# Mutations in a minibinder against a sorghum BE599243-like protein

The target is the BE599243-like protein from Sorghum bicolor.

Target sequence: MAAKAKLLLYEQKSIESIQILRSRDISMQLETLLSHESRLAQENLTYASENRFLRETVHFYQFTTQDNALLDDEGTDVGI

Starting binder sequence: SEKEEAIKRLKKNLAKAQKQSKLIEKLMKNLEKLLKSNEEIAASPSASPAQRAKIEPKIEETREAIKKVKKLAKSNEENIKEIEELI

Folding the sequences together gives this model.
Amino acid sequence: MAAKAKLLLYEQKSIESIQILRSRDISMQLETLLSHESRLAQENLTYASENRFLRETVHFYQFTTQDNALLDDEGTDVGI
Amino acid sequence: SEKEEAIKRLKKNLAKAQKQSKLIEKLMKNLEKLLKSNEEIAASPSASPAQRAKIEPKIEETREAIKKVKKLAKSNEENIKEIEELI
């Protein structure tokens, strides 16, 4: 009778120890995944900002290049 | 030319954003797996009330992280679309 009670106590302590380790492991995994999200989010913001600038650059040169018909080198290369 | 250099950079950023899509997808899968693990622990008959109280904040944090990653995925897909329309 006393041996069965000791065994059940040890099993309960073992279960509690496993649950503590699982909780700690879950917290570490979440922190790692949050760090990955933060890094990707920062990179995404950087790319979005650069792409908007590059889009404006592409559109700007599209307009100025078409106006270059008045500035093309056939009549303006005299850049004297 | 500056236009040609800008297009070259856009193509490079497209490749990076497409690579980011794969990383974001893996991140979402890992978060959803972690959420399921948290929920299984909280639902376990062997979990004490004290252990459930410790796990419930983690479940909420994991759900908030999933919301952030969903927004990031949408933003990254919009970046890809915008680049593809330019080049």

All structures and outcomes here come from computed predictions, not from measurements of binding.

Trial 1. Q20→N makes the binder more likely to bind than the starting design, by the model. The shorter amide in helix 1 still lies against target L40 and hydrogen-bonds to target E43, but gives up a bond to that leucine's backbone. Elsewhere, binder R9 reaches target E50 and binder N79 bonds to target N44, so the benefit may come from how the helices settle. This design becomes the reference.

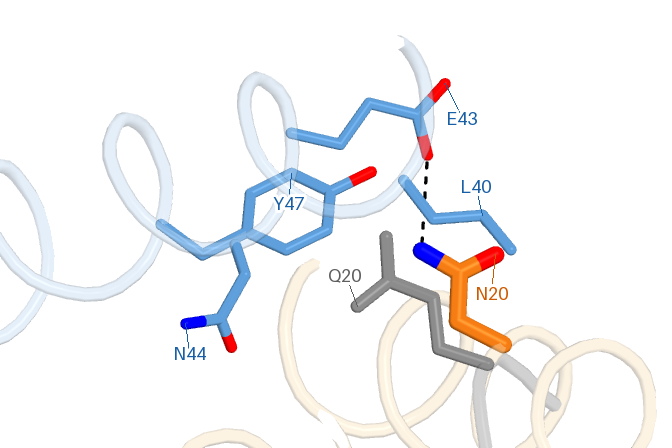
Q20→N near target L40, E43, N44 and Y47, with the old side chain in gray, the new one in orange and target residues in blue. Only one of the repeated predictions is pictured each time, with dashes for its possible hydrogen bonds; the text counts only contacts that most of the models share.

Trial 2. K58→M + S75→K leaves the predicted chance of binding about the same. In helix 2, methionine rests on target I26 and S27, where lysine made little contact, while K75 loses serine's hydrogen bond to target N44. Gain and loss may cancel. Neither mutation is kept.

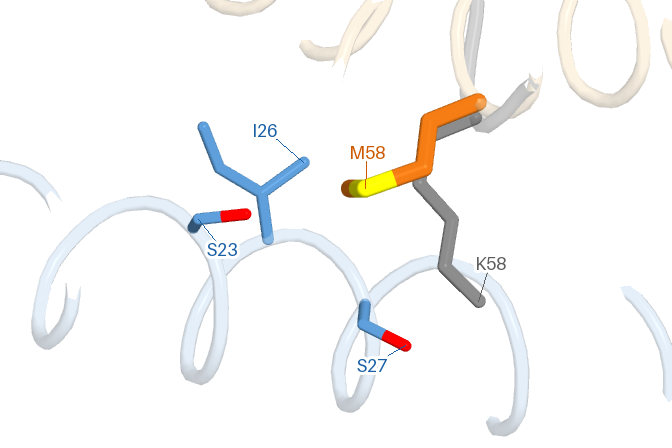
K58→M near target S23, I26 and S27, with the old binder overlaid on the new pose.

Trial 3. With L27→M + L34→R + Q51→N + E61→Q, the model finds binding less likely. M27 keeps leucine's partners. Binder R34 hydrogen-bonds to target Q29 but leaves target L30, from which Q61 also retreats, and binder N51 loses the bond to target Q19. Uncovering the nonpolar L30 is one plausible cost. The reference stands.

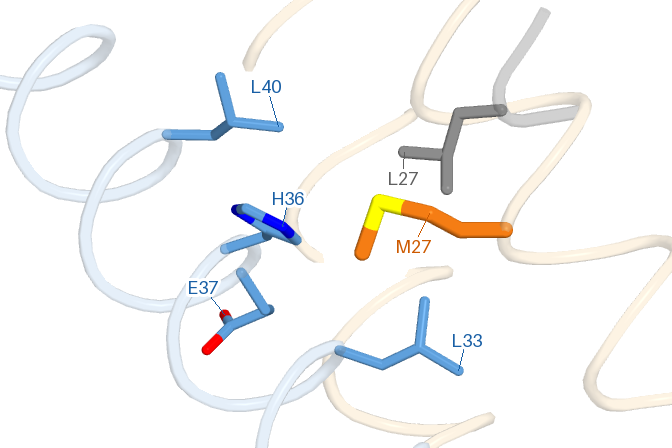
L27→M beside target L33, H36, E37 and L40.

Trial 4. K3→R + L34→H is about as likely to bind as the reference, by the model. R3 adds target V58 to its contacts with target Y61 and Q62. Histidine retains target I26, Q29 and L30, adds target L33 and bonds to the glutamine. The extra contacts bring no evident advantage, and the pair is dropped.

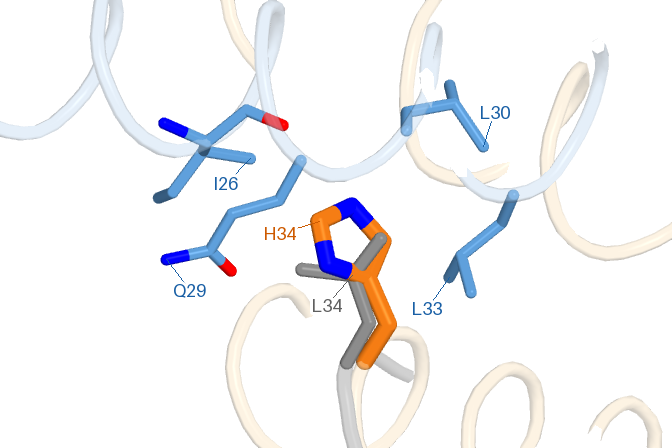
L34→H among target I26, Q29, L30 and L33.

Trial 5. L31→N makes no appreciable difference to the prediction. Asparagine lies against target L33 as leucine did, and binder L34 now touches that residue too. Position 31 apparently need not be hydrophobic. The reference keeps its leucine.

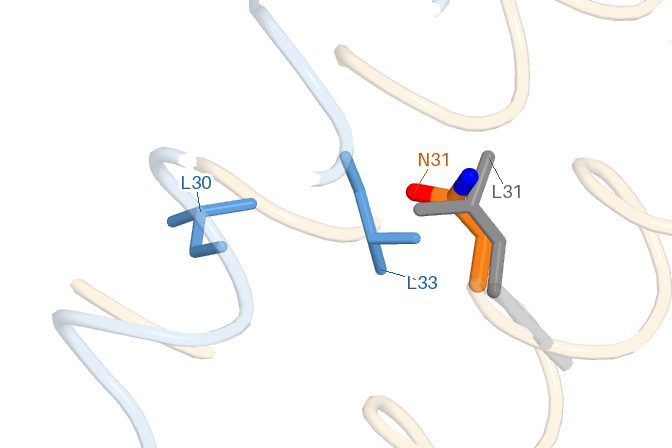
L31→N next to target L30 and L33.

Trial 6. For K3→Y + L31→Y + I83→Q + L86→S, the modelled likelihood of binding holds level. Y3 adds target V58, Y31 hydrogen-bonds to target E37 and the target backbone, and Q83 bonds to target R55. However, S86 loses target H59 and binder K68 leaves target E37. New hydrogen bonds must replace bonds to water, which may limit their value. Nothing is carried forward.

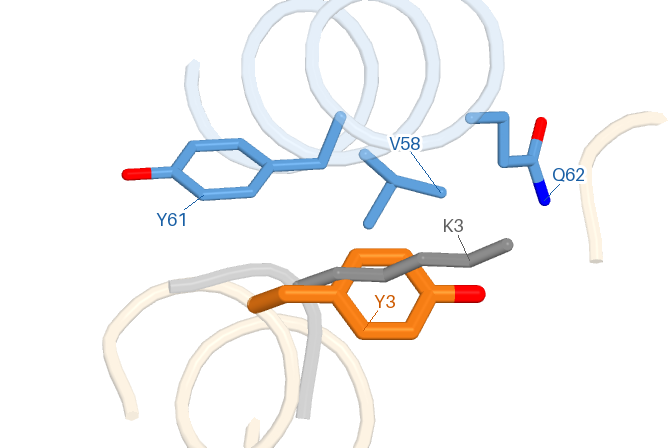
K3→Y beside target V58, Y61 and Q62.

Trial 7. K58→E + L86→V is more likely to bind, by the model. Glutamate sits against target S27 and accepts a hydrogen bond, where lysine only grazed it. The smaller V86 keeps target H59 but leaves target R55, which binder L10 and E82 now lie against. Either mutation could be responsible, and both enter the reference.

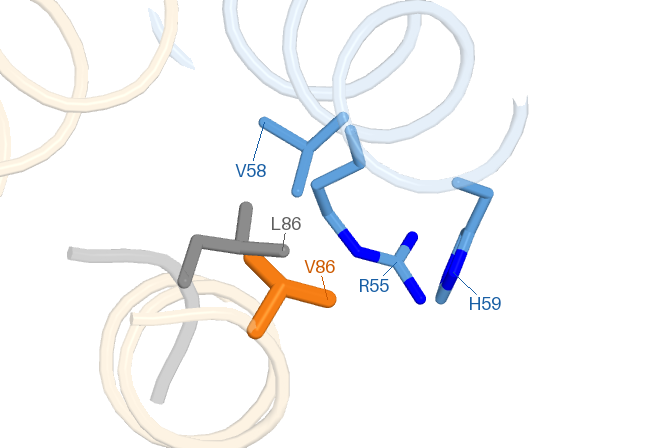
L86→V near target R55, V58 and H59.

Trial 8. The model rates R9→Y + L31→V + L34→F + K68→L much less likely to bind. Tyrosine cannot maintain arginine's salt bridge with target E50. The other three keep their partners, yet binder N30, S37 and E40 lose theirs, including a salt bridge to target R22. The bulky F34 may shift this stretch of helix 1, though its effect is not isolated. The set is discarded.

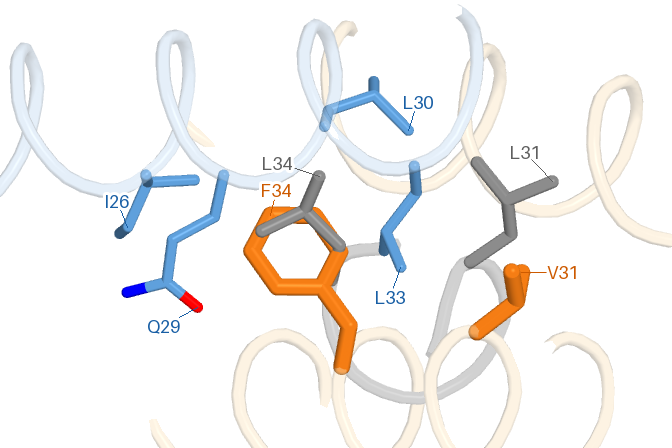
L34→F and L31→V facing target I26, Q29, L30 and L33.

Trial 9. N20→M + L34→W + K68→Y + N79→E lowers the predicted likelihood of binding. M20 trades target L40 and the bond to target E43 for packing that extends to target Y47. W34 bonds to the backbone of target I26, Y68 adds target A41, and E79 forms a salt bridge with target R55. But binder S37, E40 and I41 lose contact with target I26 or R22, again suggesting that a large ring at 34 displaces the end of helix 1. The reference is unchanged.

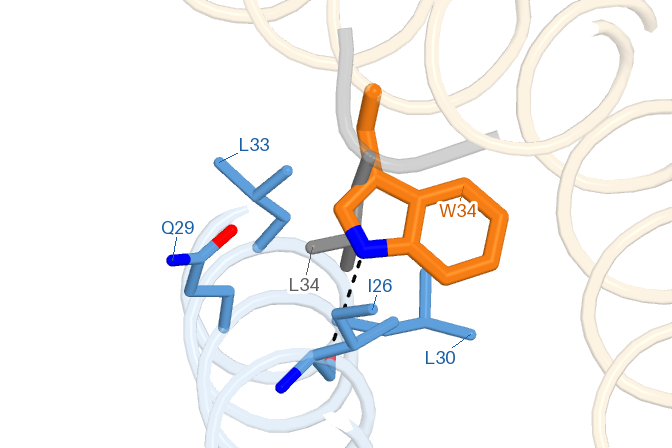
W34 of the L34→W mutation among target I26, Q29, L30 and L33.

Trial 10. After S75→D, binding is about as likely as before, by the model. Aspartate loses serine's hydrogen bond to target N44, while binder N79 moves from target A48 to bond with target N51. The serine bond seems dispensable or replaceable, but S75 stays.

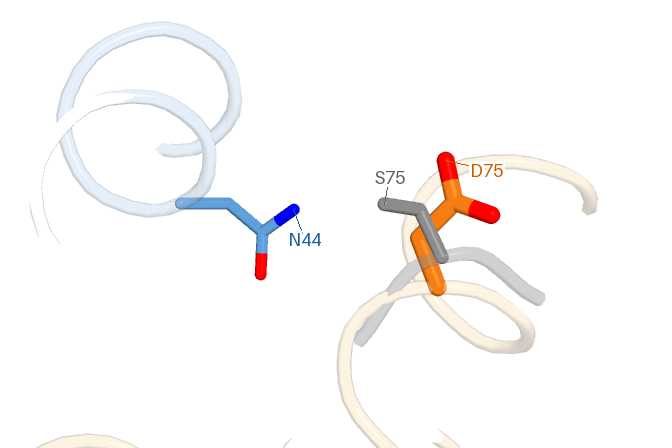
S75→D beside target N44.

Trial 11. N13→F + L31→E + N38→D + Q51→K yields a binder that the model considers less likely to bind. Phenylalanine spreads from target Y47 to L54 but cannot make asparagine's hydrogen bonds to target E50 and N51, and binder R9 loses its salt bridge. E31 brings negative charge close to target E37, while D38 and K51 remain marginal contacts. Lost polar pairing and repulsion are both plausible causes. None is retained.

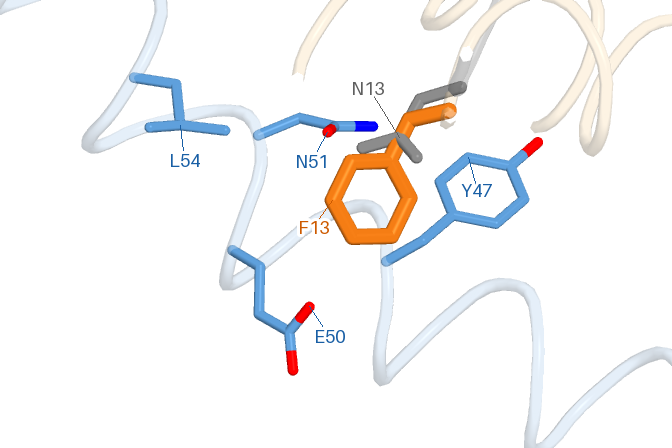
N13→F against target Y47, E50, N51 and L54.

Trial 12. L27→I has essentially no effect on predicted binding. The branched isomer keeps target L33 and H36 and loses target E37, suggesting that this last contact matters little. Leucine remains in the reference.

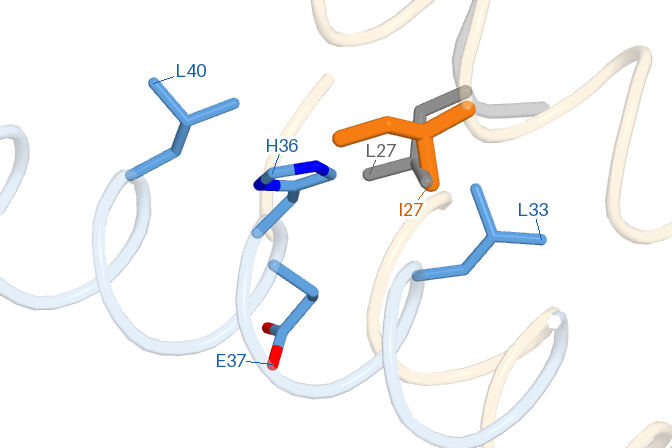
L27→I near target L33, H36, E37 and L40.

Trial 13. By the model, E25→K is neither more nor less likely to bind. Neither side chain at this helix 1 position touches the target consistently, which probably explains why reversing the charge goes unnoticed. It is not adopted.

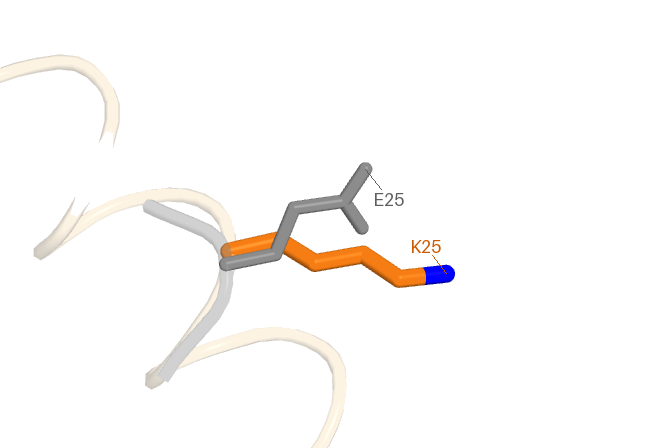
E25→K, with no target residue close enough to draw.

Trial 14. E2→P + Q51→N leaves the computed chance of binding much as it was. Proline, often tolerated at the start of a helix, still rests on target Y61 but loses the hydrogen bond. Binder N51, like the glutamine it replaces, only brushes target Q19 and I20. The reference stays.

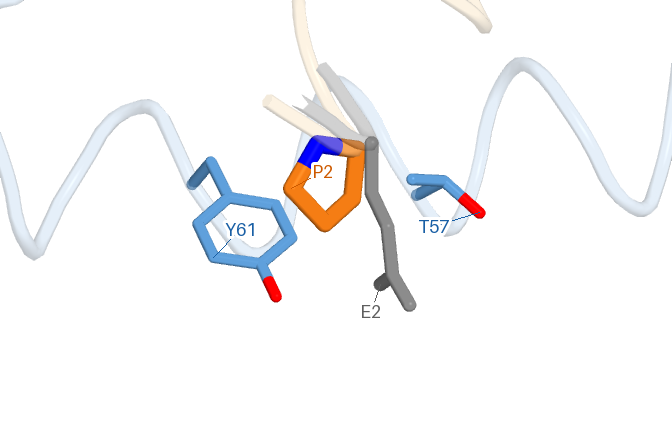
E2→P near target T57 and Y61.

Trial 15. S37→A + N38→D + Q51→L + K68→R raises the likelihood of binding, by the model. Binder A37 keeps target I26, and D38 now settles against it. L51 packs against target Q19 and I20, giving that isoleucine a nonpolar partner, and R68 adds a salt bridge to target E37. Binder S48 and K54 also gain hydrogen bonds to target E16 and S23. The region around the binder's loop appears better seated, though no single mutation can be credited. All four join the reference.

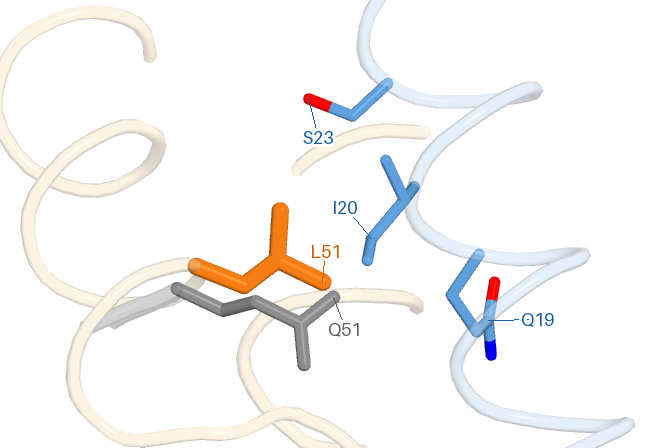
Q51→L beside target Q19, I20 and S23.

Trial 16. Binding is predicted to be less likely with L10→I + I24→R. Leucine reaches target N51, L54 and R55, whereas isoleucine, branched nearer the backbone, keeps only target L54. Position 24 hardly touches target L40 before or after. Poorer fit at 10 is the more visible explanation, although R24 may contribute. Both are dropped.

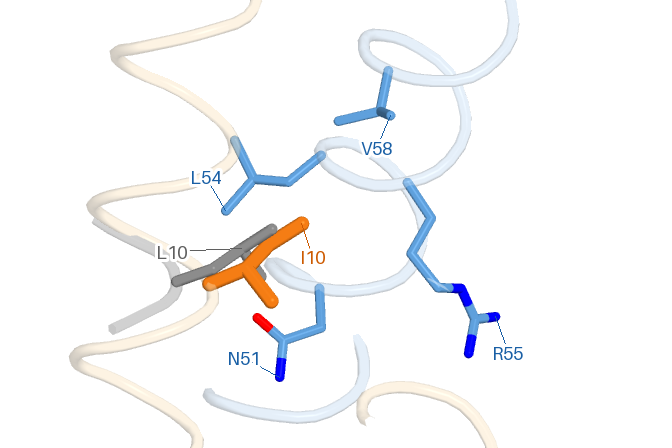
L10→I near target N51, L54, R55 and V58.

Trial 17. D38→R + S46→M + E58→F + V86→L is less likely to bind, by the model. R38 gains a hydrogen bond to target S27, M46 in the loop meets target I15, and L86 reaches target R55. F58, however, loses glutamate's bond to target S27 and its packing on target L30, and binder I41 and K54 each lose a contact with target S23. A large ring may suit this serine-lined stretch poorly. The reference holds.

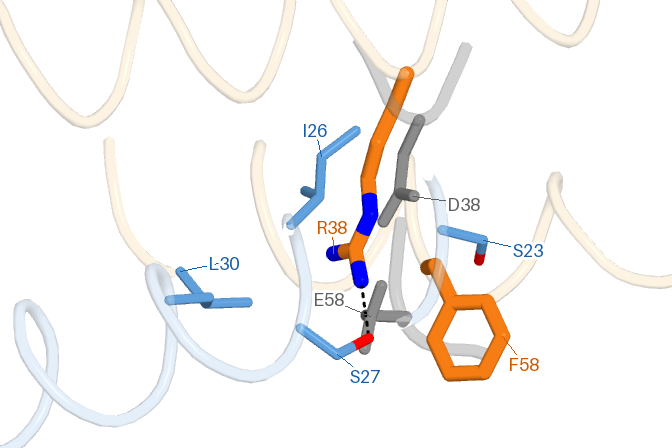
D38→R and E58→F near target S23, I26, S27 and L30.

Trial 18. The model gives L27→D + R68→D + E82→K + I83→S roughly the same chance of binding as the reference. D68 and K82 break the salt bridges to target E37 and R55, and the lysine sits near a like charge. D27 and S83 gain hydrogen bonds to target H36 and N51, respectively. Either these compensate or the two bridges contribute little; the contacts cannot say which. The set is not kept.

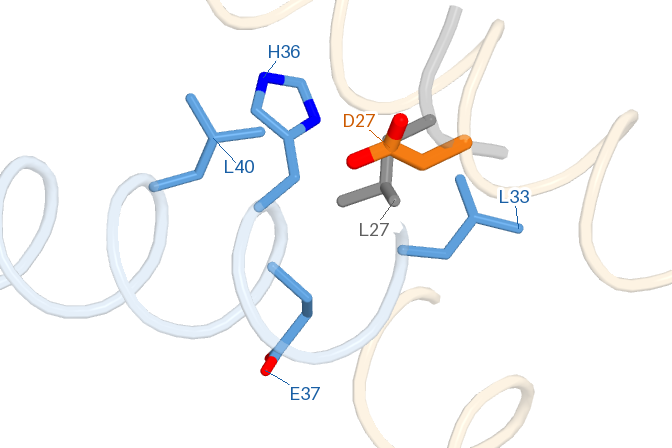
L27→D beside target L33, H36, E37 and L40.

Trial 19. L10→F + L27→F + L34→A + E40→Y is far less likely to bind, by the model. F10 keeps leucine's partners, and F27 shifts toward target T32 and H36. Alanine at 34 retains only target I26, abandoning target Q29, L30 and L33, while Y40 loses the salt bridge to target R22. Binder N13 also loses its bond to target N51. Weakened packing and polar pairing probably combine, and the mutations are discarded.

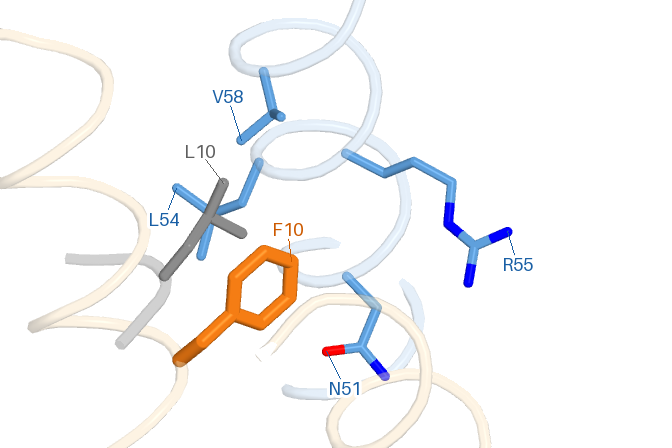
L10→F among target N51, L54, R55 and V58.

The best design is the reference from trial 15, carrying Q20→N + S37→A + N38→D + Q51→L + K58→E + K68→R + L86→V. By the model, it is far more likely to bind than the starting design, and its interface is predicted with confidence.

Final binder sequence: SEKEEAIKRLKKNLAKAQKNSKLIEKLMKNLEKLLKADEEIAASPSASPALRAKIEPEIEETREAIKRVKKLAKSNEENIKEIEEVI

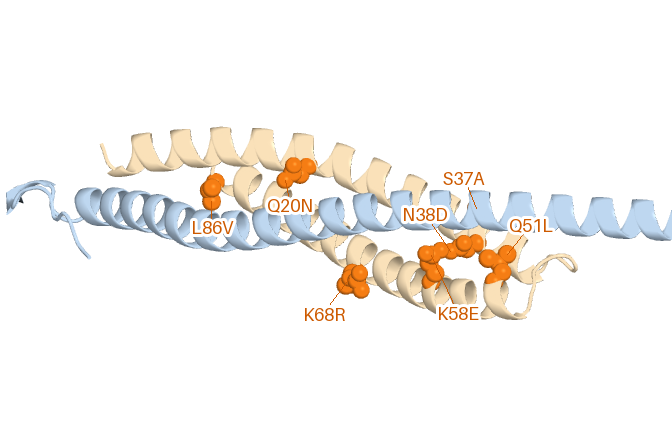
The whole final complex, with the target in pale blue, the binder in pale orange and side chains that differ from the start as orange spheres.

The predictions favor two binder helices that cover the target's helical surface with medium-sized nonpolar side chains and well-placed polar ones. Binder L10 fits against target N51, L54 and R55, and binder L34 covers target I26, Q29, L30 and L33. Histidine is tolerated at 34, but designs with F, W, R or A there fare worse, always alongside other mutations. Binder L72 covers target L40, A41 and N44, though it is never varied.

The favored polar pairs are binder R9 with target E50, binder N13 with target E50 and N51, binder N20 with target E43, binder E40 with target R22, and binder E58 with target S27. Of these residues, only N20 is tested alone. Binder A37, D38, L51 and R68 help as a group, although the salt bridge at 68 appears replaceable. Positions 25, 27, 31 and 75 accept some substitution without predicted gain.

The predictions argue against aromatic rings in place of the polar residues at 9, 13, 40 and 58, and against changes that loosen the end of helix 1 from target R22 and I26. Extra contacts at a mutated position are not enough to make binding more likely in the model, especially when neighboring contacts are lost.